The target is HigA, an addiction module antidote protein from Pseudomonadota: MKNLEALHPGMVLKTMFLEPLKLSVYRVAKDIHVPQTRLSQIIAGERAITPDTALRLSKYFGLEEIFWLELQAVYDLAKQKALMKEELDAIQPFQPKNL

The starting binder is a nanobody: QVQLVESVGGLVQPGDSLRLSCAASGPNFSDYTMAWFRQVPGKEREFVSHINPDGSANYADSVEGRFTISRDSAKRTVYLQMNTLAPEDTAAYYCAALRIRRRKGGRPRLNLSWGQGTLVTVSS

This is the structural model for those sequences.
Amino acid sequence: MKNLEALHPGMVLKTMFLEPLKLSVYRVAKDIHVPQTRLSQIIAGERAITPDTALRLSKYFGLEEIFWLELQAVYDLAKQKALMKEELDAIQPFQPKNL
Amino acid sequence: QVQLVESVGGLVQPGDSLRLSCAASGPNFSDYTMAWFRQVPGKEREFVSHINPDGSANYADSVEGRFTISRDSAKRTVYLQMNTLAPEDTAAYYCAALRIRRRKGGRPRLNLSWGQGTLVTVSS
């Protein structure tokens, strides 16, 4: 099954974790030992989830280590594809007969 | 690991109502936080509503008062009742589930699962 494309990872963090679990950004930032502004920016869609933050959040919420990086990668790829569609369309797939 | 299946959406006229359902397969449905998101082509996805295990719910401002989320634990199903539909509600609607996984002797784990989406079109 395909993940939801273009879904901002910060929206998932806010609406599926913080709000349902009644956790503040302050509480989570304190508990995972990162600056509050890092989480605020992620939730606002202004900052990407890096591997460091992903591991901390996955540990904190009891998720698989790759959880947040997959969400971030899908979002990043969707955004990048929109930006470079013409360039990608110009690339021809490798032809096996040239091995 | 949990599979989510949304009902068939539909084509309706402004002012109509439509009810979406999302069936979840898997144990411990009563521990799920269930949610709906939607996406208009060319726009970022947006939160619509969620319902917690204790039955409390929250709504996006754009749908509050018109949409109602509910759940039926016996049927392992979450519903989105959409009233007073407008063209602005046209979107692909996605069901999502947050679940606590418990294992004997292990730490509890949280999982997030998504449905495939279903199209709702509101036009005259």

The site centers on a helical stretch of HigA that presents Met11, Thr15, Met16, Phe17, Pro20 and Leu21. Around this mostly nonpolar surface lie the target's Leu7, Phe61, Gly62, Leu63 and Phe67, along with the charged Glu19, Lys22 and Lys59. The nanobody meets it with its three CDR loops and part of its framework. Residues are numbered sequentially along each chain, not by an antibody scheme.

All the structures and binding effects here are computed, and none has been measured. Each variant is compared with the parent, meaning the best design up to that point.

## Variant 1: N52Q and L110P

N52Q in CDR2 and L110P in CDR3 are together predicted to bind worse. In the parent, Asn52 rests on the target's Pro20, and Leu110 lies against its Phe17, Phe61 and Leu63. The variant has no reliable pose, so its contacts are unknown. Proline has less reach than leucine and constrains the backbone, which may be the trouble, though the longer glutamine could also contribute.

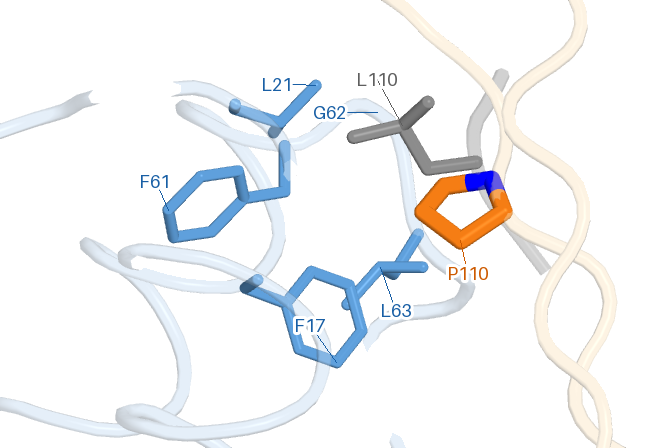
L110P near the target's Phe17, Leu21, Phe61, Gly62 and Leu63, with the old side chain in gray, the new one in orange and target residues in blue. Throughout, dashed lines are the polar contacts of just the one model drawn; the text goes by what most predictions agree on, which may be fewer bonds.

## Variant 2: L98A

The single CDR3 edit L98A is predicted to bind worse. Leu98 sits against the target's Met16 and Phe17, and with alanine there the model cannot place the nanobody with confidence. Trimming leucine to a methyl group probably leaves a gap where nonpolar surfaces had been meeting.

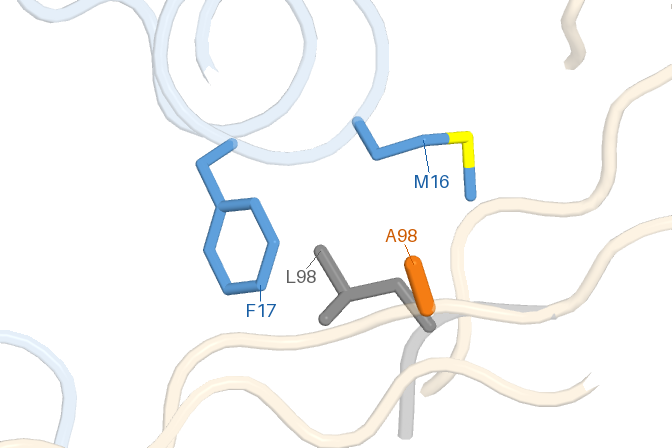
L98A beside the target's Met16 and Phe17, with the variant overlaid on the parent's pose.

## Variant 3: S56E

With S56E in CDR2, the nanobody is predicted to bind better. Ser56 only grazes the target's Lys22, while glutamate has the length and negative charge to form a salt bridge with it. That pairing is the likely source of the gain. Elsewhere, the binder's Asn52 picks up a hydrogen bond to the backbone of target Pro20, and its Leu110 loses contact with target Leu63. S56E is carried forward.

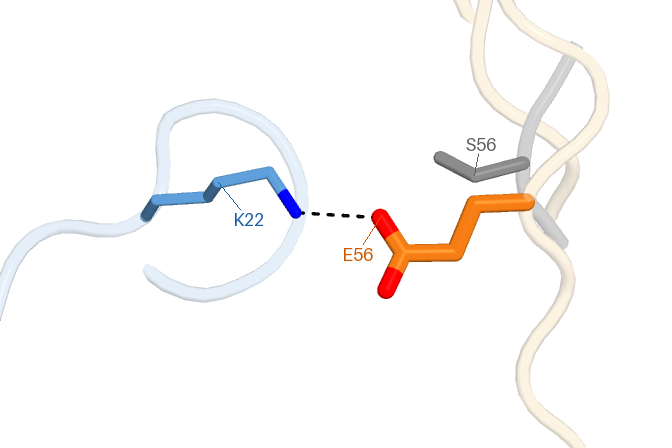
S56E next to the target's Lys22.

## Variant 4: L98F and L110V

Combining L98F and L110V, both in CDR3, gives a design predicted to bind far worse. The parent's leucines flank the target's Phe17, with Leu98 also touching its Met16 and Leu110 its Phe61. No dependable pose emerges for the variant. Both replacements are hydrophobic, so shape is the suspect: phenylalanine may be too bulky, valine too short, or both.

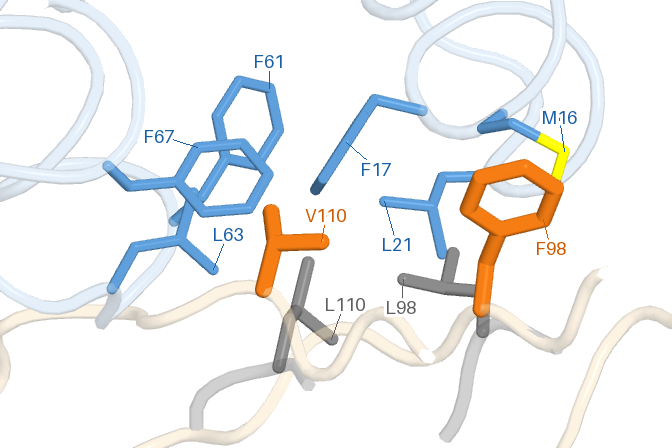
L110V and L98F overlaid on the parent's pose, among the target's Met16, Phe17, Leu21, Phe61, Leu63 and Phe67.

## Variant 5: A96I and L112I

The CDR3 pair A96I and L112I is predicted to bind far worse. In the parent, Ala96 just brushes the target's Met16, and Leu112 nestles against that methionine and target Phe67. The variant's placement is uncertain. Isoleucine branches close to the backbone, so it could crowd the space at 96 or fit less well than leucine at 112.

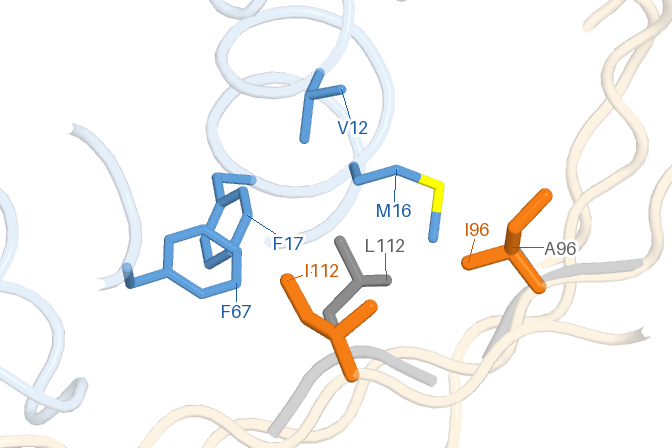
L112I and A96I overlaid on the parent's pose, with the target's Val12, Met16, Phe17 and Phe67.

## Variant 6: N52Q and L110K

When N52Q is paired with L110K, the nanobody is predicted to bind far worse, and its pose is unresolved. The parent's Asn52 hydrogen-bonds to the backbone of target Pro20, a geometry that a longer side chain may not keep. Lysine at 110 would bring a charge to the target's Phe17 and Phe61, where shedding water is likely to be costly. Either edit could be responsible.

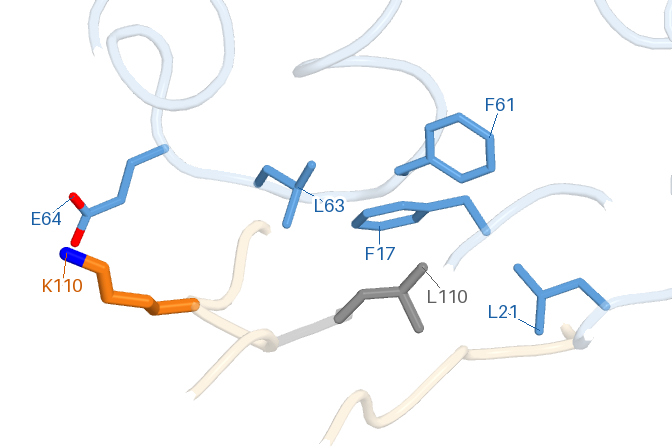
L110K overlaid on the parent's pose, near the target's Phe17, Leu21, Phe61, Leu63 and Glu64.

## Variant 7: L98V and P108K

A design carrying L98V and P108K in CDR3 is predicted to bind far worse. It has no trustworthy pose to inspect. Valine may fall short of the target's Met16 and Phe17, which Leu98 reaches. Pro108 only skims target Phe61 and Gly62, but its ring could be helping to hold the loop in shape.

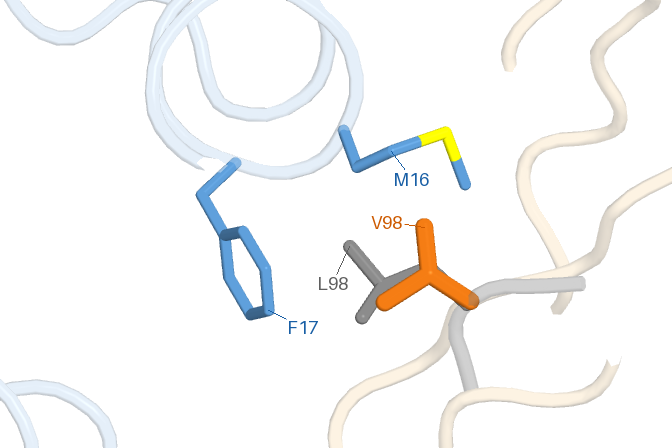
L98V beside the target's Met16 and Phe17.

## Variant 8: H50Q and E56D

Two CDR2 edits, H50Q and E56D, yield a variant predicted to bind far worse. His50 hydrogen-bonds to the backbone of target Thr15 and leans on target Glu19 and Pro20, while Glu56 pairs with target Lys22. The model does not settle on a pose for the variant. Glutamine can hydrogen-bond but lacks histidine's flat ring, and aspartate keeps the charge with less reach, so either could disturb the fit.

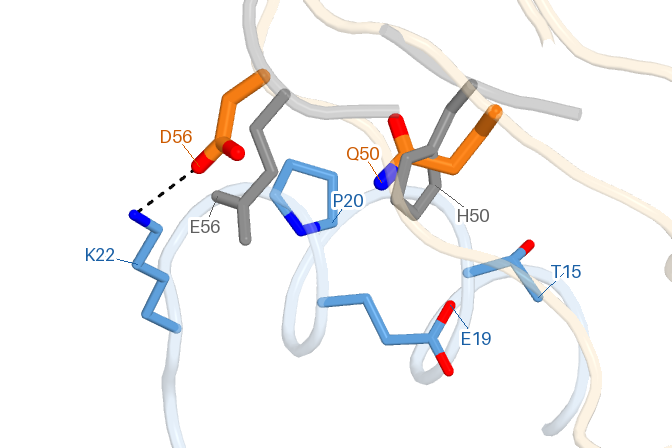
H50Q and E56D with the target's Thr15, Glu19, Pro20 and Lys22.

## Variant 9: H50Q and R109H

H50Q, this time with R109H in CDR3, is predicted to bind far worse. The parent's Arg109 lies on the target's Gly62, and the variant cannot be positioned reliably. Two setbacks sharing H50Q suggest that His50's combination of ring packing and hydrogen bonding matters, although neither isolates the edit.

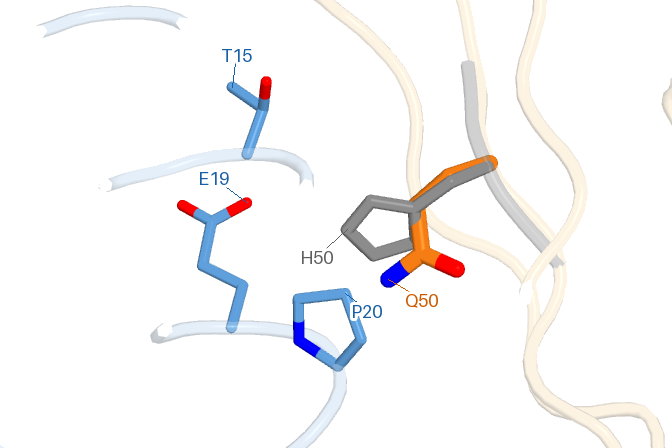
H50Q overlaid on the parent's pose, beside the target's Thr15, Glu19 and Pro20.

## Variant 10: A35V and L98F

Putting A35V in CDR1 alongside L98F makes a nanobody predicted to bind far worse. Ala35 and Leu98 both touch the target's Met16, and both edits add bulk. Crowding around that methionine is a reasonable guess, but there is no firm pose to confirm it.

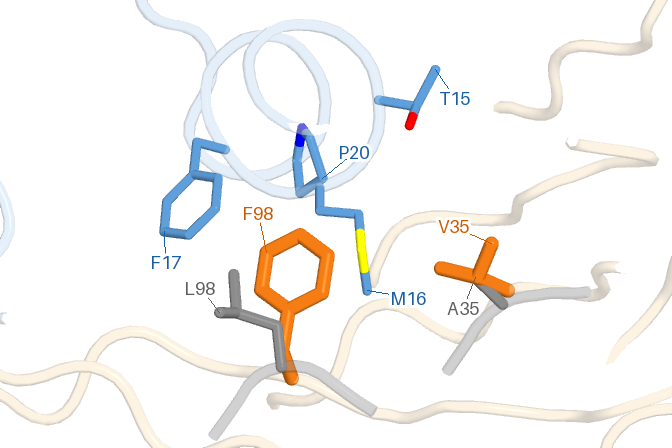
L98F and A35V near the target's Thr15, Met16, Phe17 and Pro20.

## Variant 11: I100L and L110I

I100L and L110I swap two isomers within CDR3, and the result is predicted to bind far worse. Ile100 has only glancing contact with the target's Leu21, whereas Leu110 rests on its Phe17 and Phe61. The variant's binding mode is unclear. Since size and hydrophobicity hardly change, the position of the side-chain branch may matter, either for packing or for loop shape.

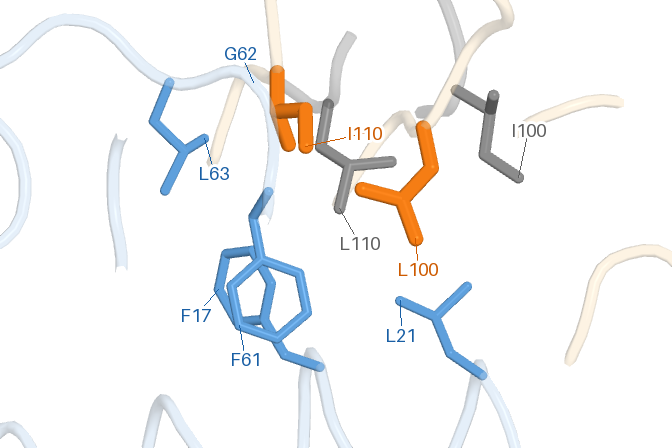
L110I and I100L near the target's Phe17, Leu21, Phe61, Gly62 and Leu63.

## Variant 12: A35V and E56Y

The variant with A35V and E56Y is predicted to bind far worse, and it lacks a credible pose. Uncharged tyrosine cannot reproduce Glu56's salt bridge to the target's Lys22. Valine may also press too hard on target Met16, which Ala35 already touches.

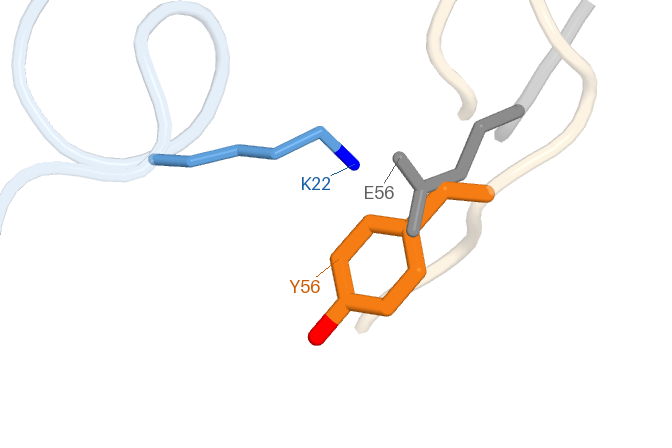
E56Y next to the target's Lys22.

## Variant 13: N52P and L110M

With N52P and L110M, the design is predicted to bind better. Pro52 keeps asparagine's contact with the target's Pro20 but gives up the hydrogen bond, so that bond appears dispensable. Met110 retains leucine's contacts with target Phe17 and Phe61, extends to target Leu21, and forms a backbone-to-backbone hydrogen bond with target Gly62. A long, flexible, unbranched side chain plausibly follows this surface more closely, though the credit cannot be divided between the edits.

There are apparent costs too. The binder's Arg107 sits near the like-charged target Lys59, its Tyr94 leaves target Asn3, and its Arg109 leaves target Gly62. Both edits join S56E in the parent.

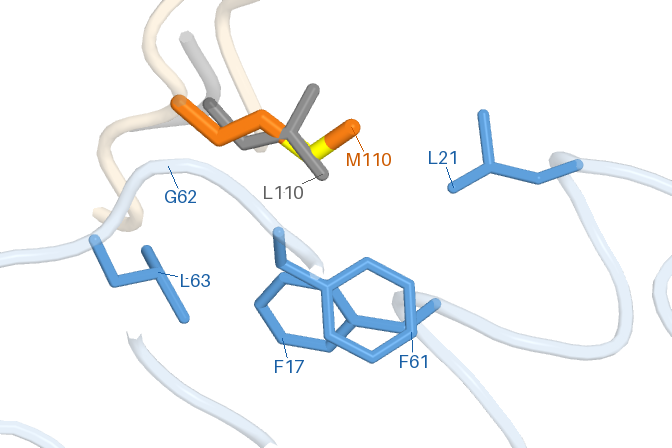
L110M among the target's Phe17, Leu21, Phe61, Gly62 and Leu63.

## Variant 14: M110A and N111A

Making M110A and N111A in CDR3 produces a design predicted to bind worse. Ala110 keeps the backbone hydrogen bond to the target's Gly62 and touches its Leu63, but methionine's contacts with target Phe17, Leu21 and Phe61 disappear. Asn111 only grazes target Leu63, and Ala111 makes no lasting contact. The lost nonpolar packing is the likelier cause, which suggests that the backbone bond is not enough.

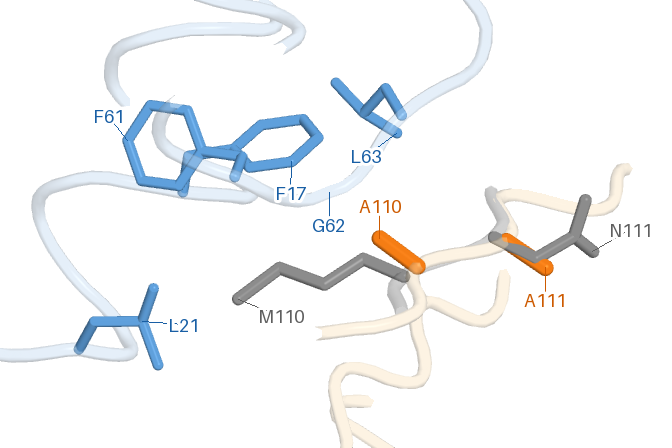
M110A and N111A with the target's Phe17, Leu21, Phe61, Gly62 and Leu63.

## Variant 15: L98F and N111G

L98F together with N111G is predicted to bind far worse, with no well-defined pose. Phenylalanine again may not fit where Leu98 meets the target's Met16 and Phe17. Asn111 contributes little direct contact, but glycine in its place could loosen the loop beside Met110.

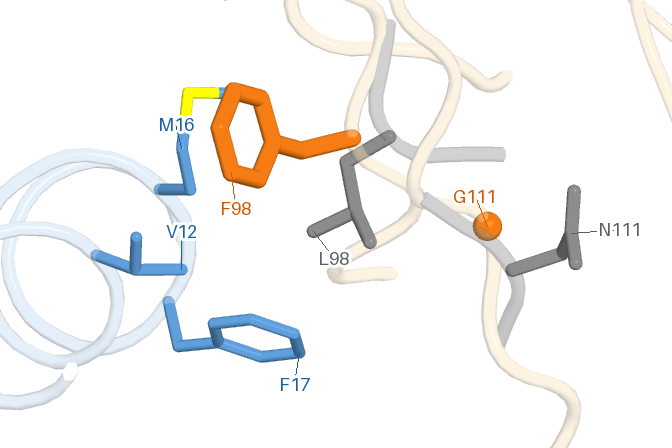
L98F and N111G overlaid on the parent's pose, near the target's Val12, Met16 and Phe17.

## Variant 16: P52Q and M110P

Introducing P52Q and M110P gives a nanobody predicted to bind far worse. Its position on HigA is in doubt. Glutamine replaces a compact ring lying against target Pro20. Proline at 110 is unlikely to span target Phe17, Leu21 and Phe61, and it could distort the backbone that bonds to target Gly62.

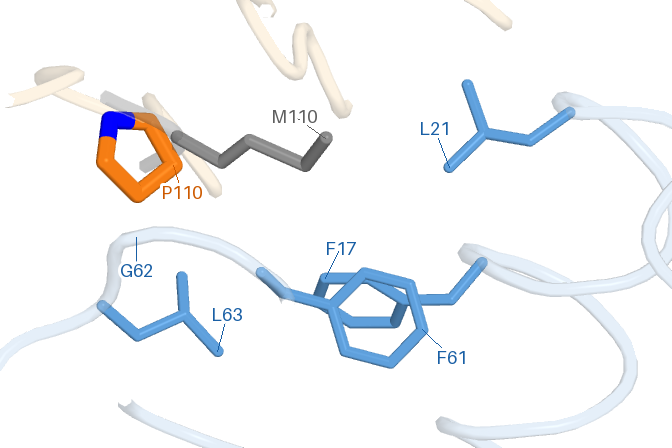
M110P near the target's Phe17, Leu21, Phe61, Gly62 and Leu63.

## Variant 17: T33V and A57T

The combination of T33V in CDR1 and A57T in CDR2 is predicted to bind better. Val33 rests on the target's Pro20, as threonine does, and neither residue at 57 makes steady contact with HigA. The contacts therefore do not explain the gain. Exchanging threonine's hydroxyl for a methyl may suit the nonpolar proline ring, but an indirect effect of Thr57 is also possible. Both edits are kept.

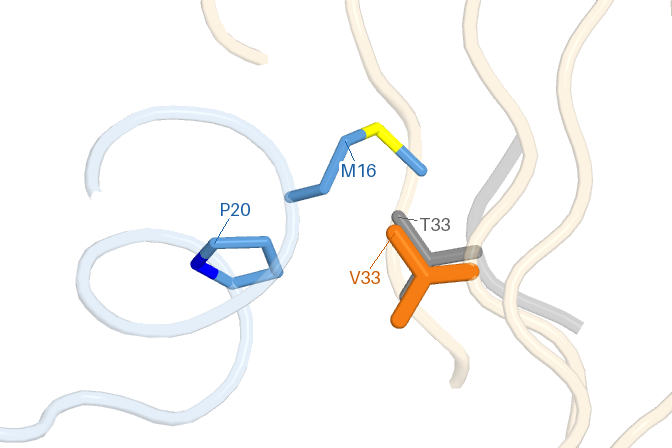
T33V with the target's Met16 and Pro20.

## The final design

The best design overall is variant 17, which carries T33V, N52P, S56E, A57T and L110M: QVQLVESVGGLVQPGDSLRLSCAASGPNFSDYVMAWFRQVPGKEREFVSHIPPDGETNYADSVEGRFTISRDSAKRTVYLQMNTLAPEDTAAYYCAALRIRRRKGGRPRMNLSWGQGTLVTVSS

It has a confident modelled interface and is predicted to bind far better than the starting nanobody.

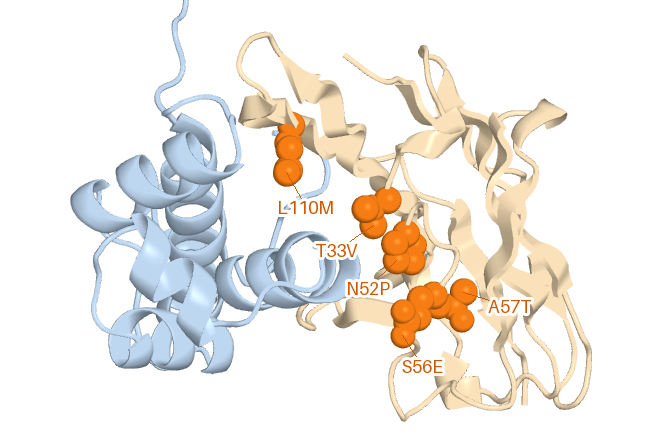
The final complex, with HigA in pale blue, the nanobody in pale orange and side chains that differ from the start as orange spheres.

## What HigA wants from a binder

The predictions favor closely fitted nonpolar side chains around the target's Met16 and Phe17. On the binder, that means leucine at 98 and 112, a small alanine at 35, and methionine at 110, which also reaches target Leu21 and Phe61. The framework's Phe37, Phe47 and Trp114, never edited, extend this packing over target Met11, Thr15 and Leu7.

Around the target's Pro20, the favored binder residues are the compact Val33 and Pro52, with His50 adding a hydrogen bond to the backbone of target Thr15. At the edge, the predictions favor glutamate at 56 facing target Lys22, which in the final model also pairs with the binder's Asp54.

The changes to avoid are shrinking or enlarging Leu98, placing a short, β-branched or charged residue at 110, adding bulk at 35 or 96, using glutamine at 50 or 52, and replacing Glu56. Only L98A and S56E were tested alone, so the other preferences are inferred from paired edits.